The target is a bacterial HTH hxlR-type domain-containing protein, possibly just one domain of it: MAGNKFQTQDMMARCVPMTSVQAVLGGKWKILILWYIAFYKVQRFGQLMRRLDGITQSSLTKQLRELEQDGFLHREIYKEIPPKVEYSLTELGQSFTPILNQMMIWSEAHLCPPDYINPFGEDRTLPE

The starting design is a 69-residue helical minibinder: SREVLREVRRLIEEVKDTPPTRLFKKLLRVFAGEFEEAVRAGDESNARDLELLLRTIMESLREWVRKHQ

The two are predicted to dock like this:
């Protein structure tokens, strides 16, 4: 059974060094949130809800607010009906991308099960 | 091997604490601990990869400081 089929988000949560980094970032989802925003450049709340299987709306709201307060994310509100809210990386968030890449490589080599299939495919290098 | 830990400690002491640099320093401390555990356990593969991760964090912190201090 391929890992992607069963619980990709759960496998990623187990494979990312969440325990060690969780205390630093203050939440188990923050690494994944930063990764998705770095990879796709811009994300909306609903896109993150769909990508982060198992996260609650209140938890995602809290995590995004904390990342914004810590200077990693820029939140843009477009005045249209209904309002559109987008999240992107700040300069500080962008400086974190090499670290995110190395943490992903490290976790795959040392923490993931041998049959783990990366949900991002073979190309998991974040764009600069 | 022990050289990377000395470099980490030196960088932590040299860099002024700001909200951004405190986060980099916390990551350095966490992964320095992971590195020490890997060395203690004789897990040379893990220790080597953790050294690379530590050097990546240090480089990002140095670059941040260069641009903002």
């Amino acid at each position: 059974m391929a890992g992607n089929k069963f619980q990709t988000q759960d496998m990623m949560a187990r494979c990312v060094p969440m325990t060690s980094v969780q205390a630093v970032l203050g939440g188990k989802w923050k690494i994944l949130i930063l990764w998705y925003i770095a990879f796709y450049k811009v994300q909306r709340f609903g896109q993150l809800m769909r990508r982060l299987d198992g996260i609650t709306q209140s938890s995602l709201t809290k995590q995004l607010r904390e990342l914004e307060q810590d200077g990693f994310l820029h939140r843009e509100i477009y005045k249209e009906i209904p309002p559109k809210v987008e999240y992107s990386l700040t300069e500080l968030g962008q400086s974190f991308t090499p670290i995110l890449n190395q943490m992903m490589i490290w976790s795959e080599a040392h923490l993931c099960p041998p049959d783990y299939i990366n949900p991002f495919g073979e190309d998991r290098t974040l764009p600069e | 091997s022990r050289e990377v830990l000395r470099e980490v400690r030196r960088l932590i002491e040299e860099v002024k604490d700001t909200p951004p640099t405190r986060l980099f320093k916390k990551l350095l401390r966490v992964f320095a601990g992971e590195f020490e555990e890997a060395v203690r356990a004789g897990d040379e593969s893990n220790a080597r990869d953790l050294e690379l991760l530590l050097r990546t964090i240090m480089e990002s912190l140095r670059e941040w400081v260069r641009k903002h201090q």

The site is mostly helical. The target's Val21, Val24, Leu25, Phe72, Leu92, Phe96, Ile99, Met103 and Trp106 form a hydrophobic surface, accompanied by its polar Glu91, Ser95, Gln102 and His110. The binder meets these with helices 2 and 3 and the loop before helix 2. All structures and binding changes here are computed from a model of the interface, with nothing measured. Each candidate is made from the incumbent, the best design so far, and compared with it.

Leu23Tyr/Leu27Glu/Asn46Leu ranks far lower than the starting design. Before the change, binder Leu23 rests on the target's Leu25 and Phe72, Leu27 lies against its Val24 and Phe96, and Asn46 hydrogen-bonds to its Trp106. The candidate cannot be placed reliably, so its contacts are unknown. A carboxylate among hydrophobic residues is a plausible cost, as is losing the hydrogen bond.

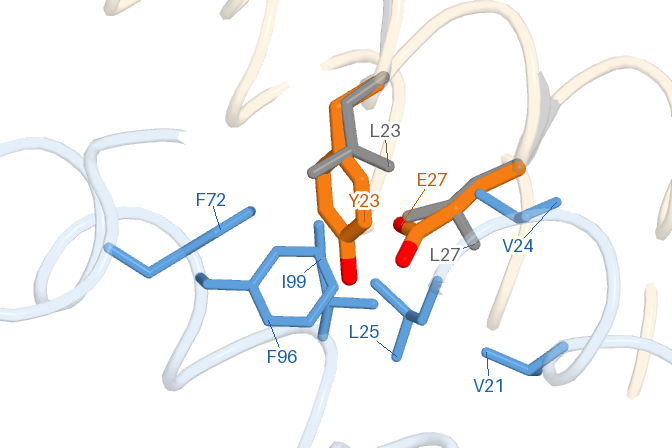
Leu23Tyr/Leu27Glu on the incumbent's pose, with old side chains gray, new ones orange and target residues, including Leu25, Phe72 and Phe96, blue. Here and below, any dashes link polar atoms that lie close in one sampled model; a bond that most other predictions lack is treated as absent in the text.

With Leu50Ile/Leu52Ala/Ile57Ser, computed binding goes down sharply. These helix 3 positions originally touch the target's Trp106, Gln102 and Ile99, respectively, and no dependable arrangement emerges after mutation. Isoleucine moves a branch toward the backbone, while alanine and serine remove nonpolar bulk, so the helix probably fits less closely.

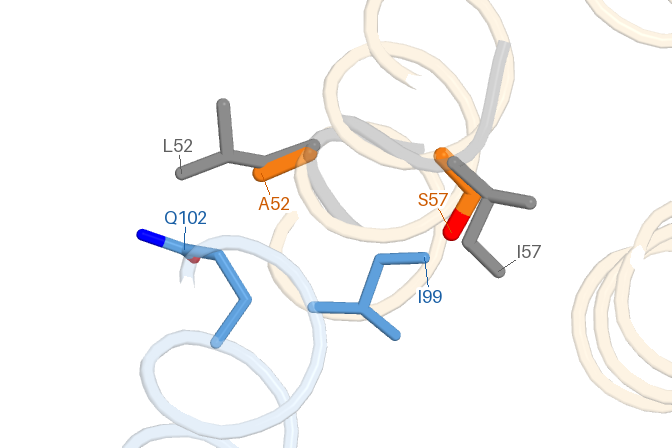
Ile57Ser/Leu52Ala laid onto the incumbent's pose beside target Ile99 and Gln102.

Phe31Leu/Ser45Thr/Ile57Pro is predicted to weaken binding greatly. Binder Phe31 sits against the target's Val21, Met103 and Trp106, whereas Ser45 only grazes its His110. The new placement is uncertain, but leucine would cover less surface than the ring, and proline, lacking a backbone NH, could distort helix 3 where it meets target Ile99.

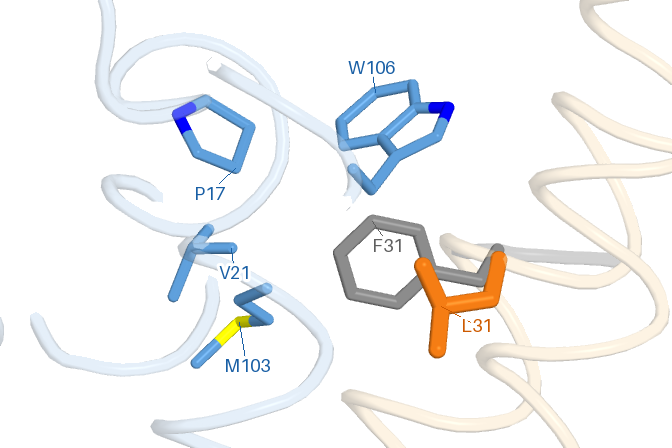
Phe31Leu on the incumbent's pose, near target Val21, Met103 and Trp106.

Predicted affinity for Phe24Tyr/Leu27Phe/Asp49Ala is much lower. In the incumbent, Phe24 covers target Leu92 and Ile99, and Asp49 hydrogen-bonds to target His110. Tyrosine brings a hydroxyl to a nonpolar contact, phenylalanine at 27 may crowd target Val24 and Phe96, and alanine cannot keep the hydrogen bond. Any of these could contribute, and there is no trustworthy structure to inspect.

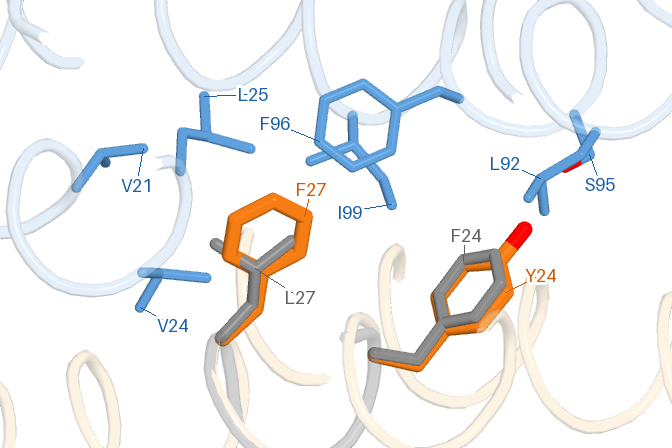
Phe24Tyr/Leu27Phe on the incumbent's pose, among target Val24, Leu92, Phe96 and Ile99.

Phe24Leu/Phe31Gln/Leu53Tyr sends computed binding far down. Helix 2 gives up the rings that meet target Leu92, Ile99, Met103 and Trp106, while a bulkier tyrosine replaces the leucine against target Gln102 and Met103. The candidate finds no clear seat, perhaps because it leaves gaps in one place and crowds another.

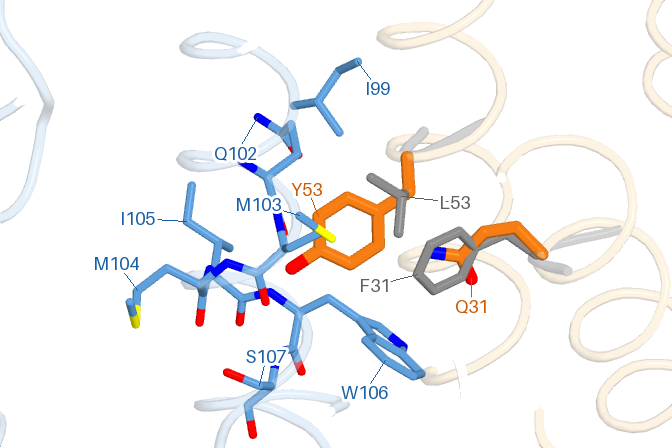
Leu53Tyr/Phe31Gln overlaid on the incumbent's pose with target Gln102, Met103 and Trp106.

The candidate Phe31Glu/Leu52Phe/Ile57Phe ranks much lower. It is modelled in a different pose, where Glu31 hydrogen-bonds to target Tyr40 and forms a salt bridge with target Arg51. Binder Phe57 lies against the target's Pro119 and Phe120, and Phe52 has no lasting partner. These attractive-looking contacts apparently do not repay the loss of the original hydrophobic packing.

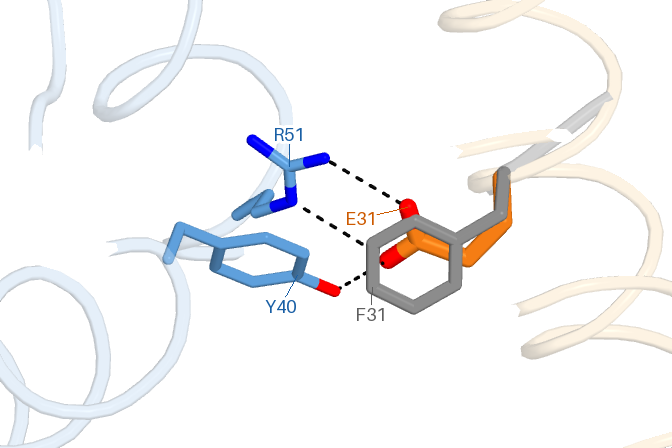
Phe31Glu near target Tyr40 and Arg51, with the old binder laid onto the new pose.

Val30His/Asn46Gln/Leu52Arg leaves computed binding essentially unchanged. Binder His30 keeps valine's contact with target Ser20 but loses the one with target Val24. Gln46 retains the hydrogen bond to target Trp106, and Arg52 lies against target Gln102 as leucine did. The mutations may be neutral here or may offset one another, and the starting design remains the incumbent.

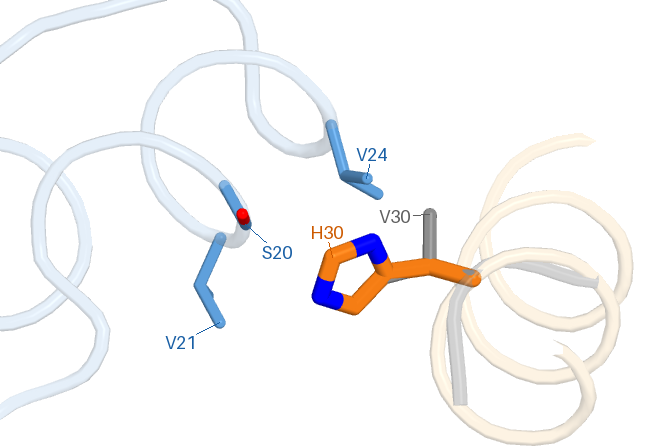
Val30His beside target Ser20, Val21 and Val24.

Asn46Gln alone is predicted to weaken binding severely. Asparagine hydrogen-bonds to target Trp106 and nestles against target His110, but with glutamine the binder has no reliable placement. An extra methylene could misalign the amide. Yet glutamine makes both contacts in the previous candidate, so its effect seems to depend on the accompanying mutations, in a way the contacts do not explain.

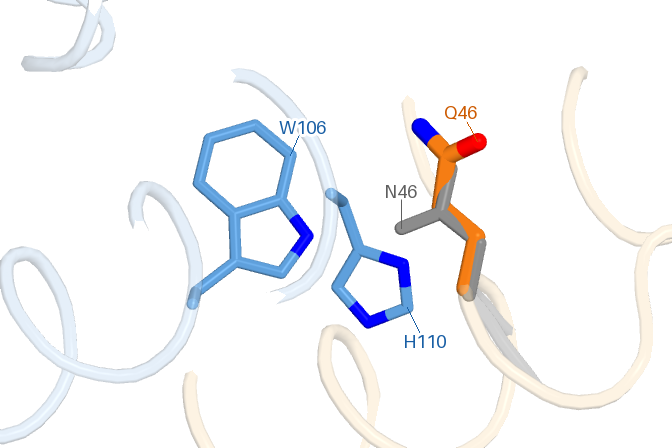
Asn46Gln on the incumbent's pose, next to target Trp106 and His110.

With Asp17Glu/Pro20Glu/Leu23Met, computed binding goes up, and this candidate becomes the incumbent. Met23 keeps leucine's contacts with target Leu25 and Phe72 and also reaches target Phe96. In the binder's loop, Glu20 rests on target Leu92 as proline did, while position 17 still has no consistent contact. Elsewhere, binder Leu27 loses target Val24. Flexible, unbranched methionine may fit the aromatic patch better, although its contribution is not isolated.

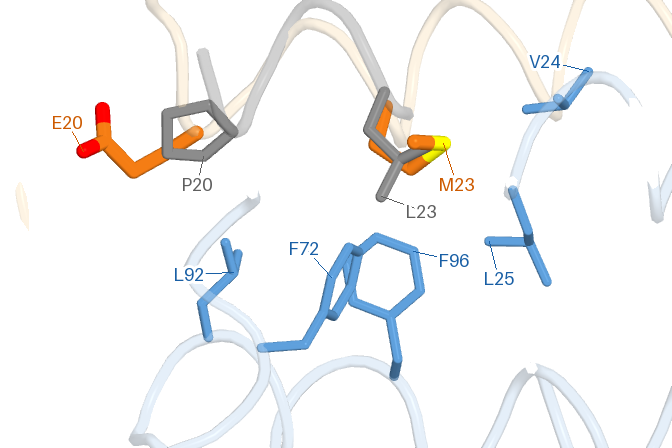
Leu23Met/Pro20Glu with target Leu25, Phe72, Leu92 and Phe96.

Asn46Tyr ranks far lower than this incumbent. It replaces the compact amide that meets target Trp106 and His110 with a large ring, and the complex becomes too uncertain to interpret. Tyrosine's hydroxyl lies much farther from the backbone, so it probably cannot reproduce the original hydrogen bond.

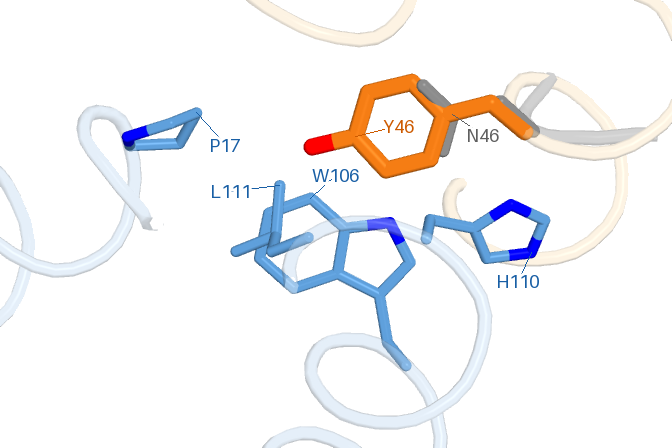
Asn46Tyr on the incumbent's pose, near target Trp106, His110 and Leu111.

For Lys26Pro/Phe31Leu/Ser60Gly, predicted affinity is far lower. Binder Lys26 ordinarily touches the target's Val24, Phe31 its Met103 and Trp106, and Ser60 its Ile99. No convincing pose remains. Besides removing the ring, the candidate puts proline in helix 2 and glycine in helix 3, which could destabilize both binding helices.

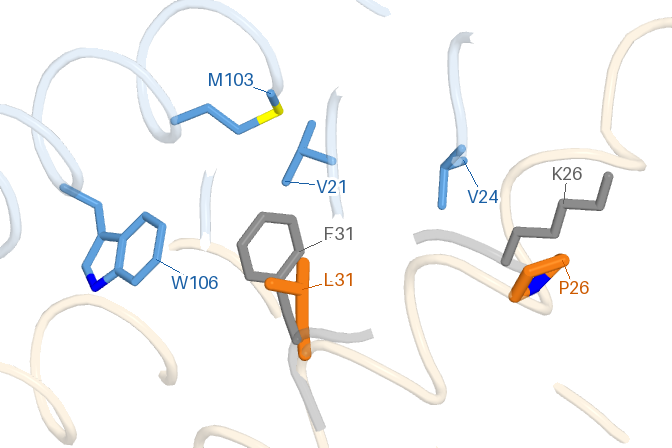
Phe31Leu/Lys26Pro on the incumbent's pose, facing target Val21, Val24, Met103 and Trp106.

Phe31Lys by itself brings computed binding steeply down. A charged, flexible chain replaces the ring against target Val21, Met103 and Trp106, and the binder's placement becomes doubtful. This single mutation shows that position 31 matters to the prediction. The likely reasons are lost aromatic packing and the cost of taking a charge out of water.

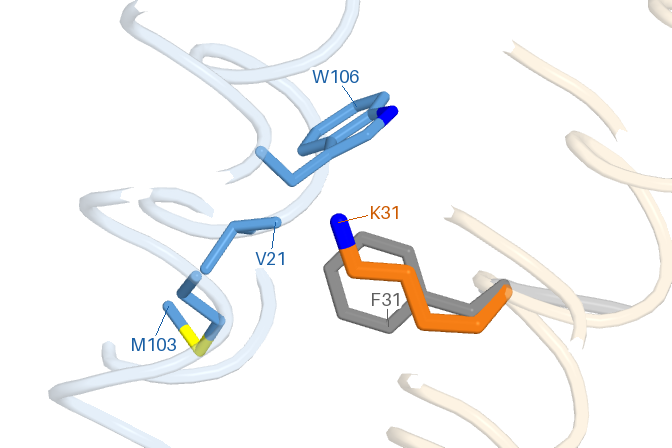
Phe31Lys laid onto the incumbent's pose among target Val21, Met103 and Trp106.

Glu13Ala/Pro19Lys/Glu34Arg is predicted to strengthen binding, and all three mutations are carried forward. None of the old side chains contacts the target consistently. Now Lys19 hydrogen-bonds to the backbone of target Gln69 and lies against target Asp70, Arg34 reaches target Val24, and Ala13 stays out of contact. The interface also shifts: binder Met23 trades target Leu25 for target Lys30 and Ile31, and binder Phe31 loses target Val21. Binder Lys26 leaves target Val24 and approaches the like-charged target Lys28. The added contacts may outweigh these costs, but no single mutation can be credited.

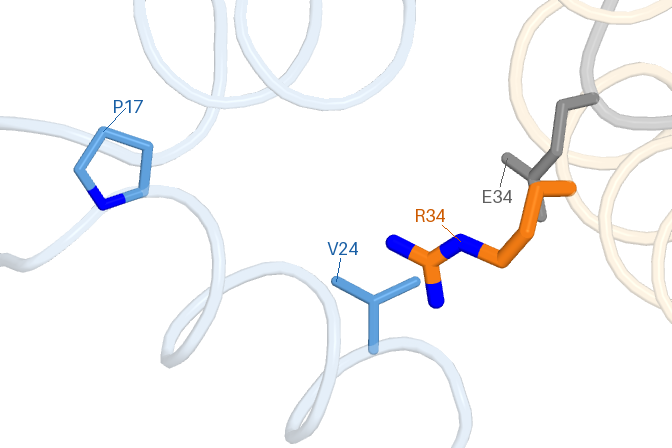
Glu34Arg with target Pro17 and Val24.

Lys19Tyr/Met23Phe/Phe31Tyr ranks much lower. It removes the lysine that bonds to target Gln69, puts a rigid ring where methionine fits against target Phe72 and Phe96, and adds a hydroxyl where Phe31 now meets target Leu25, Met103 and Trp106. The new contacts cannot be established, though crowding is a reasonable suspicion.

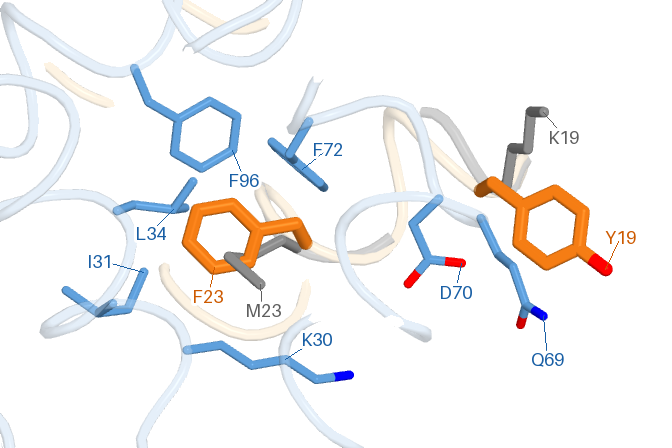
Met23Phe/Lys19Tyr on the incumbent's pose, near target Gln69, Asp70, Phe72 and Phe96.

Computed binding for Phe24Ile/Leu52Phe/Leu53Val goes down by a wide margin. The incumbent's Phe24 spans target Leu92, Phe96 and Ile99, and both leucines meet target Gln102, with Leu53 also reaching target Met103. All the replacements are hydrophobic, yet no credible pose results. Shape probably matters, and the beta-branched valine is also less suited to a helix than leucine.

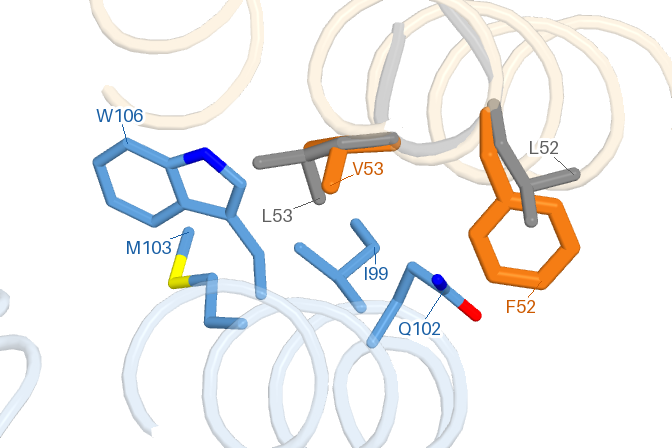
Leu53Val/Leu52Phe on the incumbent's pose, beside target Gln102 and Met103.

Ile57Thr gives a much lower predicted affinity. Isoleucine makes a nonpolar contact with target Ile99, and with threonine the binder cannot be positioned with any assurance. Both residues are beta-branched, so the loss suggests that this position depends on isoleucine's greater size, its hydrophobicity, or both.

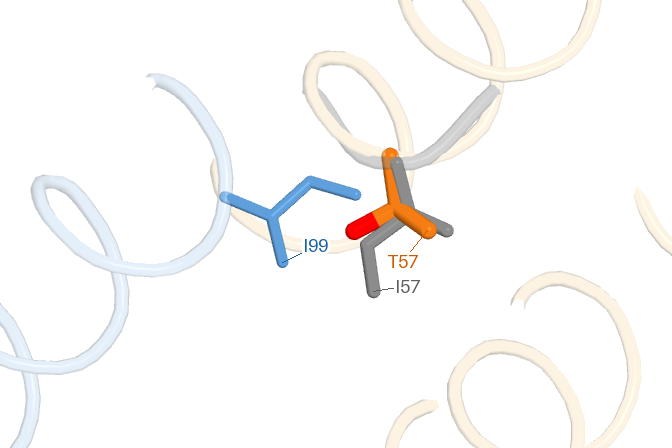
Ile57Thr on the incumbent's pose, opposite target Ile99.

Ser60Met/Trp64Tyr/His68Arg is predicted to weaken binding substantially. Toward the end of helix 3, Ser60 sits against target Ile99, Trp64 covers target Glu91 and Leu92, and His68 just brushes that glutamate. Methionine may be too large for serine's place, and tyrosine offers less surface than tryptophan. Arginine could in principle pair with the glutamate, but the placement is too unsure to tell.

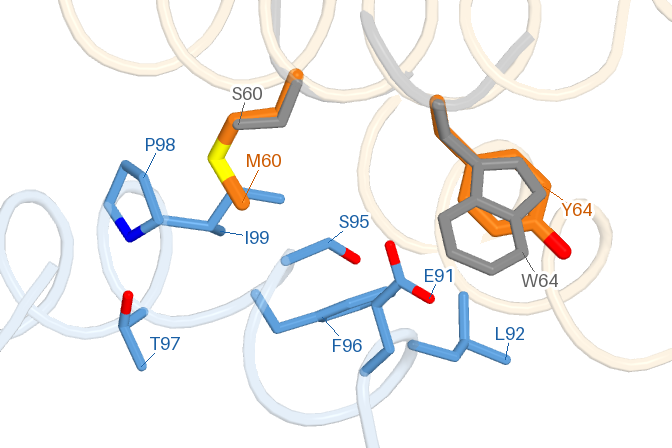
Ser60Met/Trp64Tyr on the incumbent's pose, along target Glu91, Leu92, Ser95 and Ile99.

Leu52Arg on its own ranks higher and becomes the incumbent. Arginine lies against target Gln102 just as leucine did, while binder Met23 loses its contact with target Ile31, so the contacts offer no clear explanation. Arginine may suit this polar neighbor because its carbon chain preserves packing while its charged tip can stay in water.

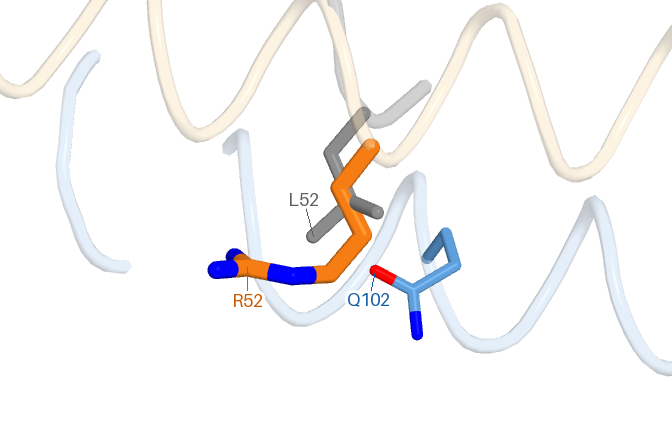
Leu52Arg beside target Gln102.

With Lys19Tyr/Met23Ile/Ile57Asn, predicted affinity is far lower. The incumbent's Lys19 touches target Asp70, Met23 meets target Phe72 and Phe96, and Ile57 meets target Ile99. The candidate has no well-defined pose. A polar residue at 57 is a likely liability given the threonine result, although the other mutations may add to it.

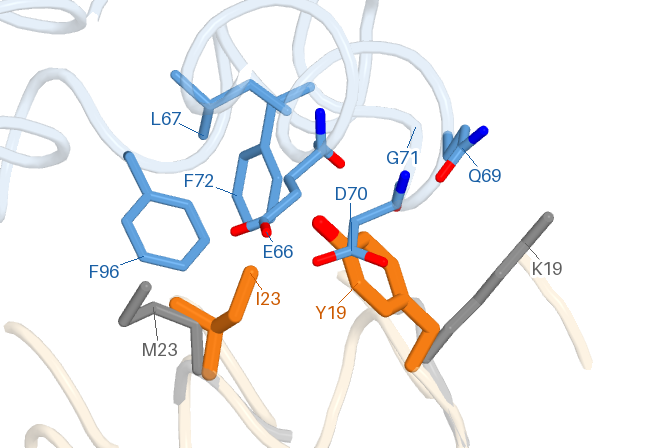
Lys19Tyr/Met23Ile on the incumbent's pose, near target Asp70, Phe72 and Phe96.

The best design overall carries Glu13Ala/Asp17Glu/Pro19Lys/Pro20Glu/Leu23Met/Glu34Arg/Leu52Arg. It ranks far higher than the start, and its interface is predicted with confidence.

Its sequence is: SREVLREVRRLIAEVKETKETRMFKKLLRVFAGRFEEAVRAGDESNARDLERLLRTIMESLREWVRKHQ

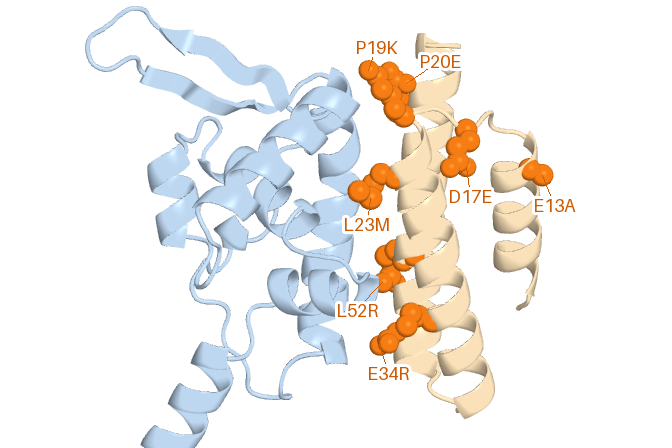
The final complex, with the target pale blue, the binder pale orange and side chains that differ from the start as orange spheres.

For this target, the predictions favor a closely fitted hydrophobic center. On binder helix 2, that means flexible Met23 against target Phe72 and Phe96, aromatic Phe24 over target Leu92, Phe96 and Ile99, Leu27 on target Leu25, Phe96 and Met103, and aromatic Phe31 against target Leu25, Met103 and Trp106. On helix 3, the aliphatic Leu50, Leu53 and Ile57 meet the target's Trp106, Met103 and Ile99, respectively. Single mutations support Phe31 and Ile57 directly, while evidence for the others comes from contacts and combined changes.

Around that center, the predictions favor short polar side chains at binder Asn46, Asp49 and Ser60, which hydrogen-bond to the target's Trp106, His110 and Ser95 backbone. Binder Trp64, Lys67 and His68 gather around target Glu91. Long basic side chains appear to suit the edges, with Lys19 and Arg22 at target Asp70, Arg34 at target Val24 and Arg52 at target Gln102, though only Arg52 is shown to help on its own.

The predictions argue against charge at binder position 31, a small polar residue at 57, and lengthening Asn46 by itself. Less directly, they discourage proline or glycine in the binding helices and reshaping several central side chains at once, even when every replacement is hydrophobic.